Supplementary Note: Single-residue variants of a nanobody against a GntR family transcriptional regulator

The site considered here poses a mixed chemical problem: a greasy strand of the target lies beside a helix start and a turn that offer polar side chains and exposed backbone. A binder must cover the nonpolar part without leaving the polar part unsatisfied. The target is a GntR family transcriptional regulator from Actinomycetes, possibly only one domain of it; proteins of this family typically bind DNA through a winged helix-turn-helix domain. The binder is a nanobody, a single antibody domain that makes contact mainly through three loops, CDR1 to CDR3. All structures and binding effects described here are computed estimates, not measurements, and experiments would be needed to confirm them.

Target sequence: MFVLIDPTTVTPVFTQIAESIATQIATGTVATGSRLPAAKELADSLGVNVHTVLRAYQELRDDGQVELRRGRGAVVLGVPTAEGVRVAVAQAAAEAKAAGIPIGTLLALIRKEYES

Starting nanobody sequence: QVQLQESGGGSVQAGGSLKLSCAASGRTLSKSTMGWFRQAPGQDREFVATIYGGGSTYYADSVKGRFTISRDNAKNTGYLQMNSLKPEDTAVYYCAALVAGEGEDGEDRWYWGQGTQVTVSS

In silico complex, binder last:
Amino acid sequence: MFVLIDPTTVTPVFTQIAESIATQIATGTVATGSRLPAAKELADSLGVNVHTVLRAYQELRDDGQVELRRGRGAVVLGVPTAEGVRVAVAQAAAEAKAAGIPIGTLLALIRKEYES
Amino acid sequence: QVQLQESGGGSVQAGGSLKLSCAASGRTLSKSTMGWFRQAPGQDREFVATIYGGGSTYYADSVKGRFTISRDNAKNTGYLQMNSLKPEDTAVYYCAALVAGEGEDGEDRWYWGQGTQVTVSS
């Protein structure tokens, strides 16, 4: 599992970790039913405070993407997807590709719309 | 409390090589994530390469196969070996390090170097 952390954004590190994992769950790179690394292991590999990883895992649990179990770590539950959302996302990606819009720009537009 | 100083920049003809160094002081960064970023005139600072605390590496597509990030923990220094340089690689190159916070409330913080100029002539 790969986690990308970008110092050029104002987004907190724990949020970036959570979003990176969420993306990998959504794309199937991290399989449903698998276990995420122990928070200590991931923190050591990323060079971050273990509590930063724990906050990221709690955010994923609060979003329904993982289950946190005492003594068993975080188990991937998946990403709930309504059919209408799936169809809209497919259309937005196709239109952005046709218009030459970079994926980073598309994601920023989606974030702005979702938060409005 | 963490200071980063880049060196090794300069001018080179296209196809040439340079090795950048990023010396850290104030704290040992042996398990910290370190990265290289660059900024060409009139453009935003962009990602080049990272080496994570655990030793794995990741590269921007534009430099993959040409650049190699590494570090020497005994010297508290990170490196960027740049081969097959192109005029498009001309930029100020910045080193950055992510330093983990300590304890339950410690925040992880990024520190930046001052930058070193790389100029690639056609």

Residues are numbered sequentially along each chain, not by an antibody scheme. In the starting model, the nanobody's CDR2 residues Tyr52 and Tyr58 lay against the target's N-terminal strand, and Gly53 and Gly54 paired backbone to backbone with target Ser45. In CDR3, Leu98, Ala100 and Trp110 covered nonpolar target residues, including Ile5, Pro7 and Val48, while Gly101, Gly103 and Gly106 used their backbones to hydrogen-bond target Asn49. Framework residues Phe37 and Trp112 packed against target Pro7 and Thr8. Each variant below carried one change, made on the current lead, meaning the best-ranked design up to that point.

1. The first variant changed tyrosine 52 to leucine, in CDR2. It ranked better than the starting design and became the current lead. Tyr52 had packed against target Phe2 and Leu46 and hydrogen-bonded the backbone of Val3; Leu52 kept only the packing on Phe2. The predicted gain therefore came despite fewer contacts. A possible reason is that a fully nonpolar side chain suits these greasy surroundings better than one carrying a hydroxyl.

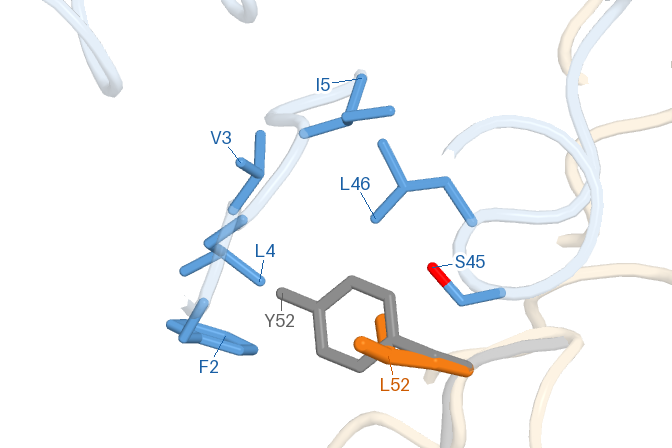
Close-up of tyrosine 52 to leucine, with the old side chain in gray, the new one in orange and target residues Phe2, Val3, Leu4, Ile5, Ser45 and Leu46 in blue. The close-ups each come from a single predicted structure, whose polar contacts are dashed; some don't hold up in repeat predictions, and the text doesn't count them.

2. Glycine 101 to serine placed a small polar side chain in CDR3. The change is predicted to impair binding, and the lead was kept. Gly101 had made a backbone hydrogen bond to target Asn49. Ser101 preserved it and added another hydrogen bond to the same residue, but the binder's Gly106 lost its own backbone bond to Asn49. The new bond may simply not have repaid the one lost nearby.

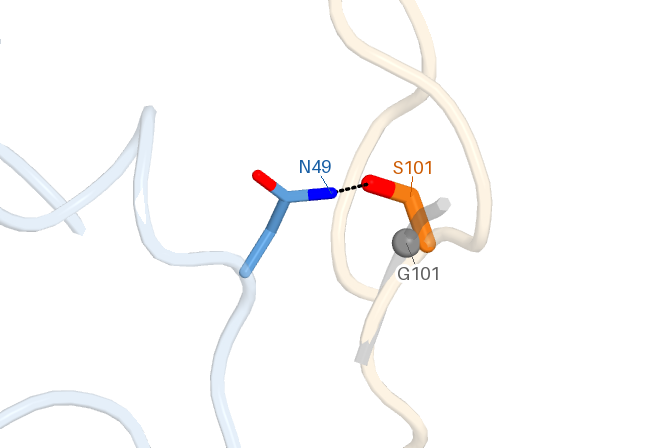
Close-up of glycine 101 to serine, with target residue Asn49.

3. Aspartate 108 to threonine altered a CDR3 residue facing the target's turn. This variant ranked far worse and was not carried forward. Asp108 had packed on target Val48 and hydrogen-bonded both the backbone of Asn49 and Thr52. The model gave no reliable placement for the threonine variant, so its contacts cannot be compared. Threonine is polar but uncharged, and the missing negative charge may be what mattered.

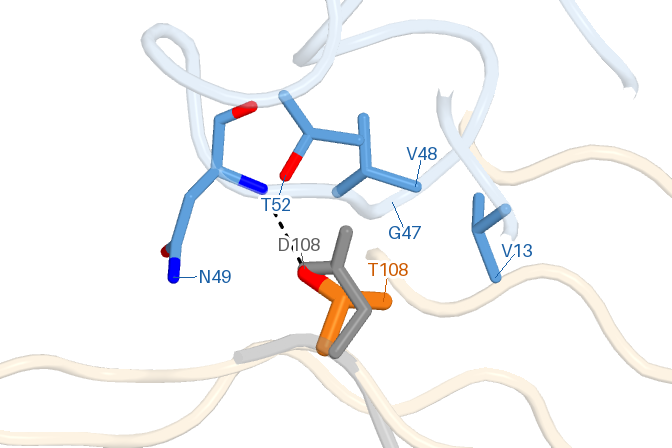
Close-up of aspartate 108 to threonine, with target residues Val13, Gly47, Val48, Asn49 and Thr52.

4. Valine 99 to leucine slightly enlarged a nonpolar CDR3 side chain. A large predicted loss followed, and the lead stood. Val99 had made only slight contact with target Gly47, and the leucine variant could not be placed with confidence. The contacts thus do not explain why so modest a change was so costly.

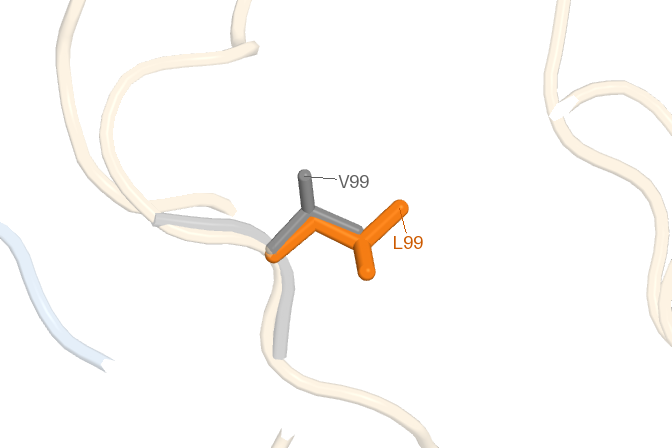
Close-up of valine 99 to leucine, with no target residue close enough to be drawn.

5. Glycine 103 to leucine introduced a nonpolar side chain into the glycine-rich stretch of CDR3. It is predicted to be strongly harmful, and the lead did not change. Yet the backbone hydrogen bond from residue 103 to target Asn49 was present both before and after. The loss is not visible in the contacts; the added bulk may be unwelcome here.

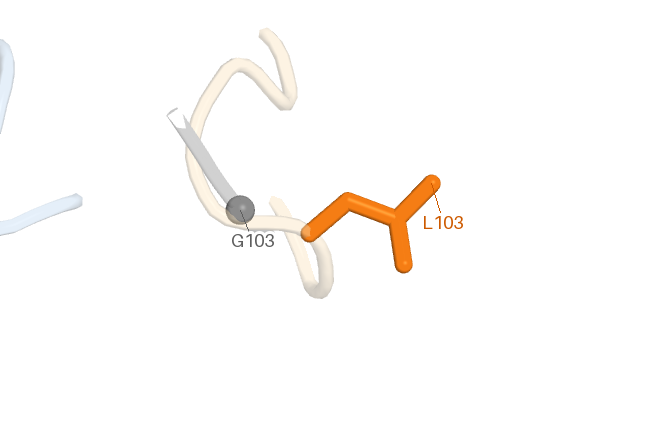
Close-up of glycine 103 to leucine, with no target residue close enough to be drawn.

6. Glycine 53 to alanine added a single methyl group in CDR2, next to Leu52. The change is predicted to be helpful, and this variant became the current lead, now carrying Leu52 and Ala53 together. Residue 53 held its backbone-to-backbone hydrogen bond with target Ser45 throughout. The contacts show that the methyl group was accommodated, but not where the improvement came from.

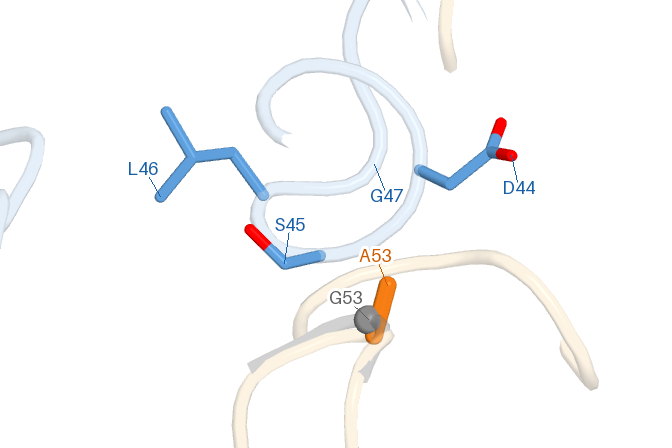
Close-up of glycine 53 to alanine, with target residues Asp44, Ser45, Leu46 and Gly47.

7. Threonine 33 to tryptophan replaced a small polar CDR1 residue with a large aromatic one. The variant ranked far worse, so the lead was retained. Thr33 had hydrogen-bonded the backbone of target Leu46. Trp33 gave that up and packed on target Ile5 and Pro7, while the binder's Leu98 gained packing on Val13, and its Trp110 on Asp6 and Val13. More packing did not bring a better rank; the bulky ring may have disturbed a fit that suited a small residue.

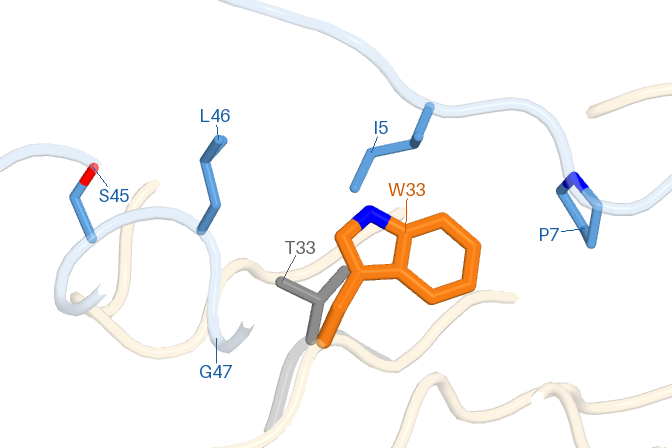
Close-up of threonine 33 to tryptophan, with target residues Ile5, Pro7, Ser45, Leu46 and Gly47.

8. Aspartate 108 to methionine exchanged the charged CDR3 side chain for a long nonpolar one. It is predicted to destabilize the complex severely, and the lead was unchanged. At stake were the packing on target Val48 and the hydrogen bonds to the Asn49 backbone and to Thr52. No trustworthy placement emerged for Met108, but a nonpolar side chain could not be expected to replace the charge and hydrogen bonding of aspartate.

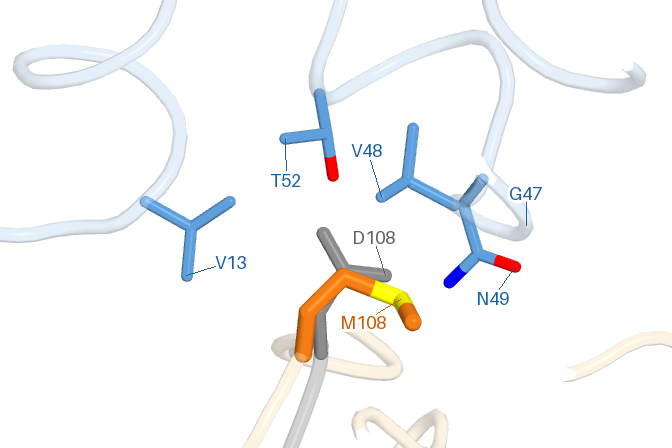
Close-up of aspartate 108 to methionine, with target residues Val13, Gly47, Val48, Asn49 and Thr52.

9. Glycine 101 to valine put a branched nonpolar side chain in CDR3. A predicted loss resulted, and the lead remained in place. The backbone hydrogen bond to target Asn49 gave way to a slight touch. Elsewhere in the binder, Gly103 lost its bond to Asn49, Tyr58 its packing on Leu4 and Glu104 its packing on His51. Gly106 gained a backbone bond to His51 and Asp108 a bond to Asn49. On balance, a bulkier residue seems to have unsettled the loop's polar contacts.

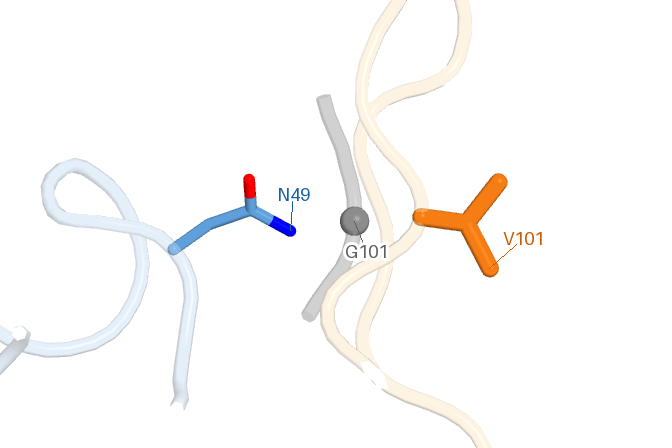
Close-up of glycine 101 to valine, with target residue Asn49.

10. Aspartate 108 to serine kept a polar group at this CDR3 position but made it smaller and neutral. Binding is predicted to be greatly impaired, and the lead was kept. Ser108 only grazed target Gly47, Val48 and Asn49, losing the packing and both hydrogen bonds of the aspartate. The binder's Tyr58 also lost its packing on Leu4, and Glu104 its packing on His51. Polarity without the negative charge was apparently not enough.

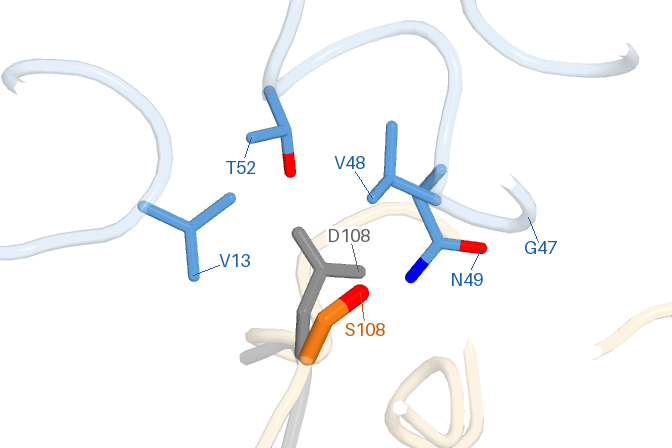
Close-up of aspartate 108 to serine, with target residues Val13, Gly47, Val48, Asn49 and Thr52.

11. Leucine 52 to asparagine returned to CDR2 and made this position polar. The variant ranked worse than the lead, which retained leucine. In the lead, Leu52 sat loosely near target Val3, Leu4, Ser45 and Leu46. Asn52 packed on Ser45 and hydrogen-bonded its backbone; the binder's Phe47 gained packing on Leu4, while Tyr58 lost it. The extra polar contact may not have offset placing a polar side chain in largely nonpolar surroundings.

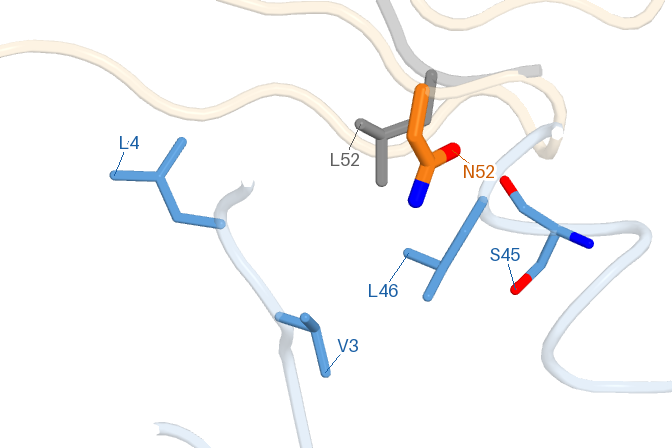
Close-up of leucine 52 to asparagine, with target residues Val3, Leu4, Ser45 and Leu46.

12. Threonine 50 to tyrosine enlarged a residue at the edge of CDR2. The change is predicted to be harmless, ranking about level with the lead, which was not replaced. Thr50 had made only marginal contact with target Leu4, whereas Tyr50 packed on it and hydrogen-bonded the backbone of Ile5. An aromatic ring evidently fits beside this strand in the model, but the added contacts brought no predicted advantage.

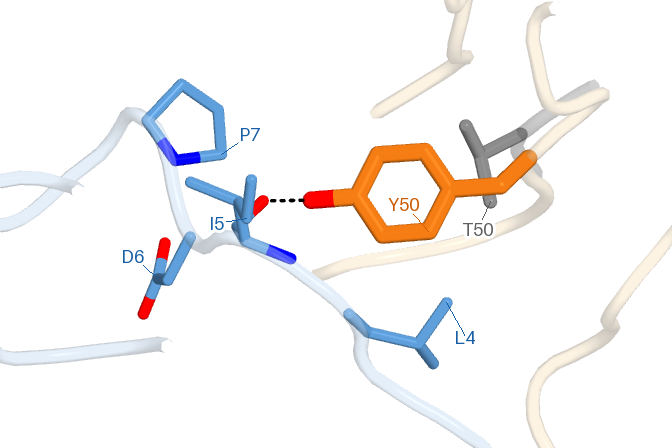
Close-up of threonine 50 to tyrosine, with target residues Leu4, Ile5, Asp6 and Pro7.

13. Glycine 106 to proline placed a rigid ring in CDR3. It is predicted to be harmful, and the lead stood. Gly106's backbone hydrogen bond to target Asn49 was reduced to a light touch, and the binder's Gly103 lost its bond to the same residue. Tyr58 lost packing on Leu4 and Glu104 on His51. Phe47 gained packing on Leu4, and Ala100 a backbone-to-backbone bond with Gly47. The lost bonds to Asn49 are a plausible cause.

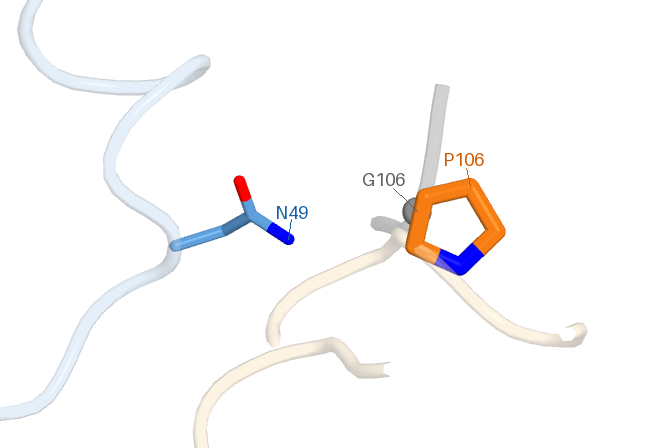
Close-up of glycine 106 to proline, with target residue Asn49.

14. Aspartate 108 to leucine tested a compact nonpolar side chain at this CDR3 position. The variant ranked far worse, leaving the lead as it was. Its placement was too uncertain to read contacts from, so only what aspartate had supplied is known: packing on target Val48 and hydrogen bonds to the Asn49 backbone and Thr52. Leucine can offer neither the charge nor the side-chain hydrogen bonds.

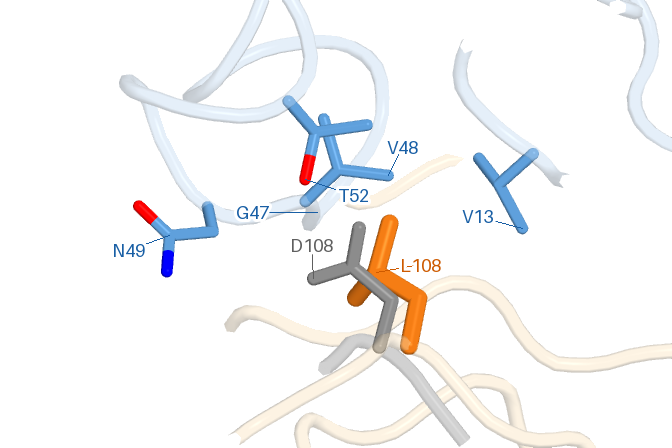
Close-up of aspartate 108 to leucine, with the variant laid onto the earlier design's pose and target residues Val13, Gly47, Val48, Asn49 and Thr52.

15. Glycine 106 to tyrosine brought a large aromatic side chain to CDR3. It is predicted to impair binding and was not adopted. Tyr106 packed on target His51 but no longer made the backbone hydrogen bond to Asn49. The binder's Gly103 lost its Asn49 bond too, and Glu104 its packing on His51. One aromatic contact probably did not make up for these losses.

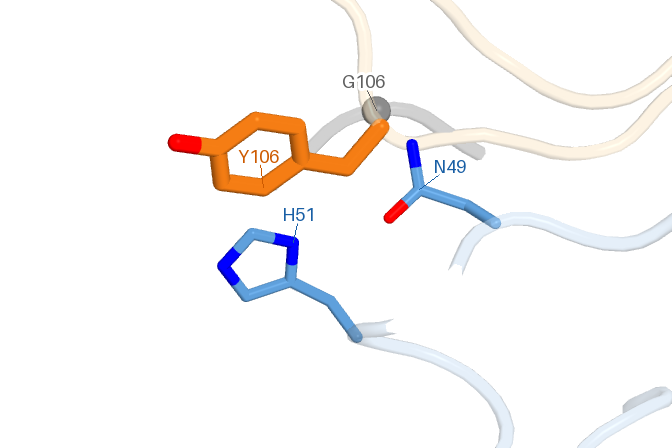
Close-up of glycine 106 to tyrosine, with target residues Asn49 and His51.

16. Glycine 103 to tyrosine set an aromatic side chain in the same CDR3 stretch. A predicted loss followed, and the lead was kept. As with leucine at this position, the backbone hydrogen bond to target Asn49 survived, so the contacts do not account for the result. Added bulk may again be the difficulty, although size alone does not explain why the smaller leucine fared worse still.

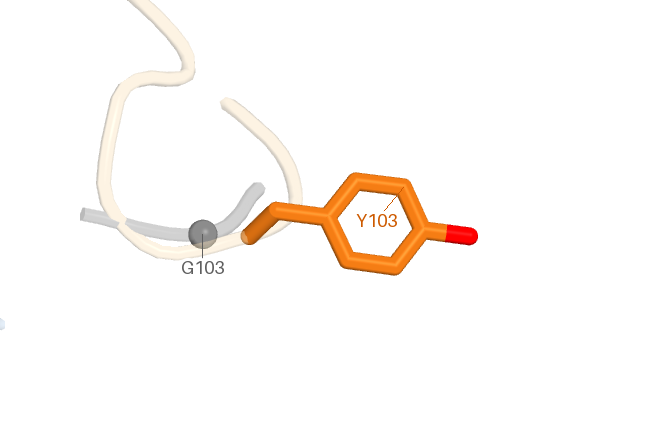
Close-up of glycine 103 to tyrosine, with no target residue close enough to be drawn.

The best design overall was therefore the variant from paragraph 6, with leucine 52 and alanine 53. It ranked far better than the starting nanobody, and its modelled interface carries moderate confidence.

Final nanobody sequence: QVQLQESGGGSVQAGGSLKLSCAASGRTLSKSTMGWFRQAPGQDREFVATILAGGSTYYADSVKGRFTISRDNAKNTGYLQMNSLKPEDTAVYYCAALVAGEGEDGEDRWYWGQGTQVTVSS

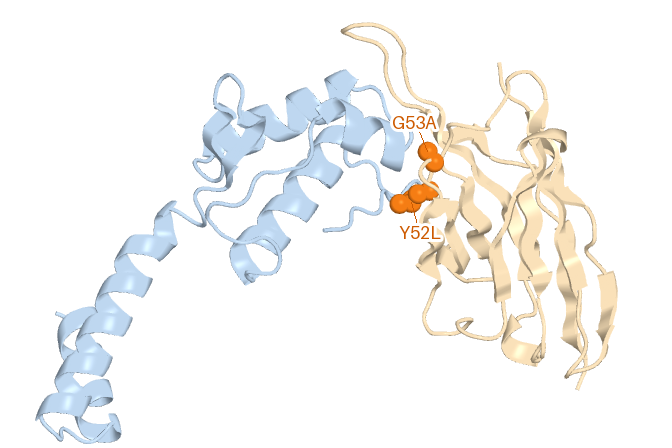
The whole final complex, with the target in pale blue, the binder in pale orange and the side chains that differ from the start as orange spheres.

Taken together, the predictions favor a binder that sets a negative charge against the target's turn and keeps the neighboring loop slim. Aspartate 108 is the clearest requirement: threonine, methionine, serine and leucine all ranked far worse, so neither polarity nor greasiness alone appears to substitute. Glycine is favored at 101, 103 and 106, where every larger residue tried was predicted to be harmful. Backbone bonds to target Asn49 were often lost with these changes, though not at 103 itself. Position 99 favors valine over leucine, for reasons the model leaves open.

Beside the target's N-terminal strand, position 52 favors nonpolar leucine over tyrosine or asparagine, and position 53 accepts alanine with a predicted gain. Position 50 tolerates either threonine or tyrosine. At position 33, small, polar threonine is favored over tryptophan, the only alternative tried. Tyr58, Leu98, Ala100, Trp110, Phe37 and Trp112 supply nonpolar or aromatic cover in the final model, but none was varied, so their importance rests on contacts alone. What to avoid, on these predictions, is neutralizing residue 108, adding bulk to the CDR3 glycines, or counting new contacts as improvement when they displace existing ones.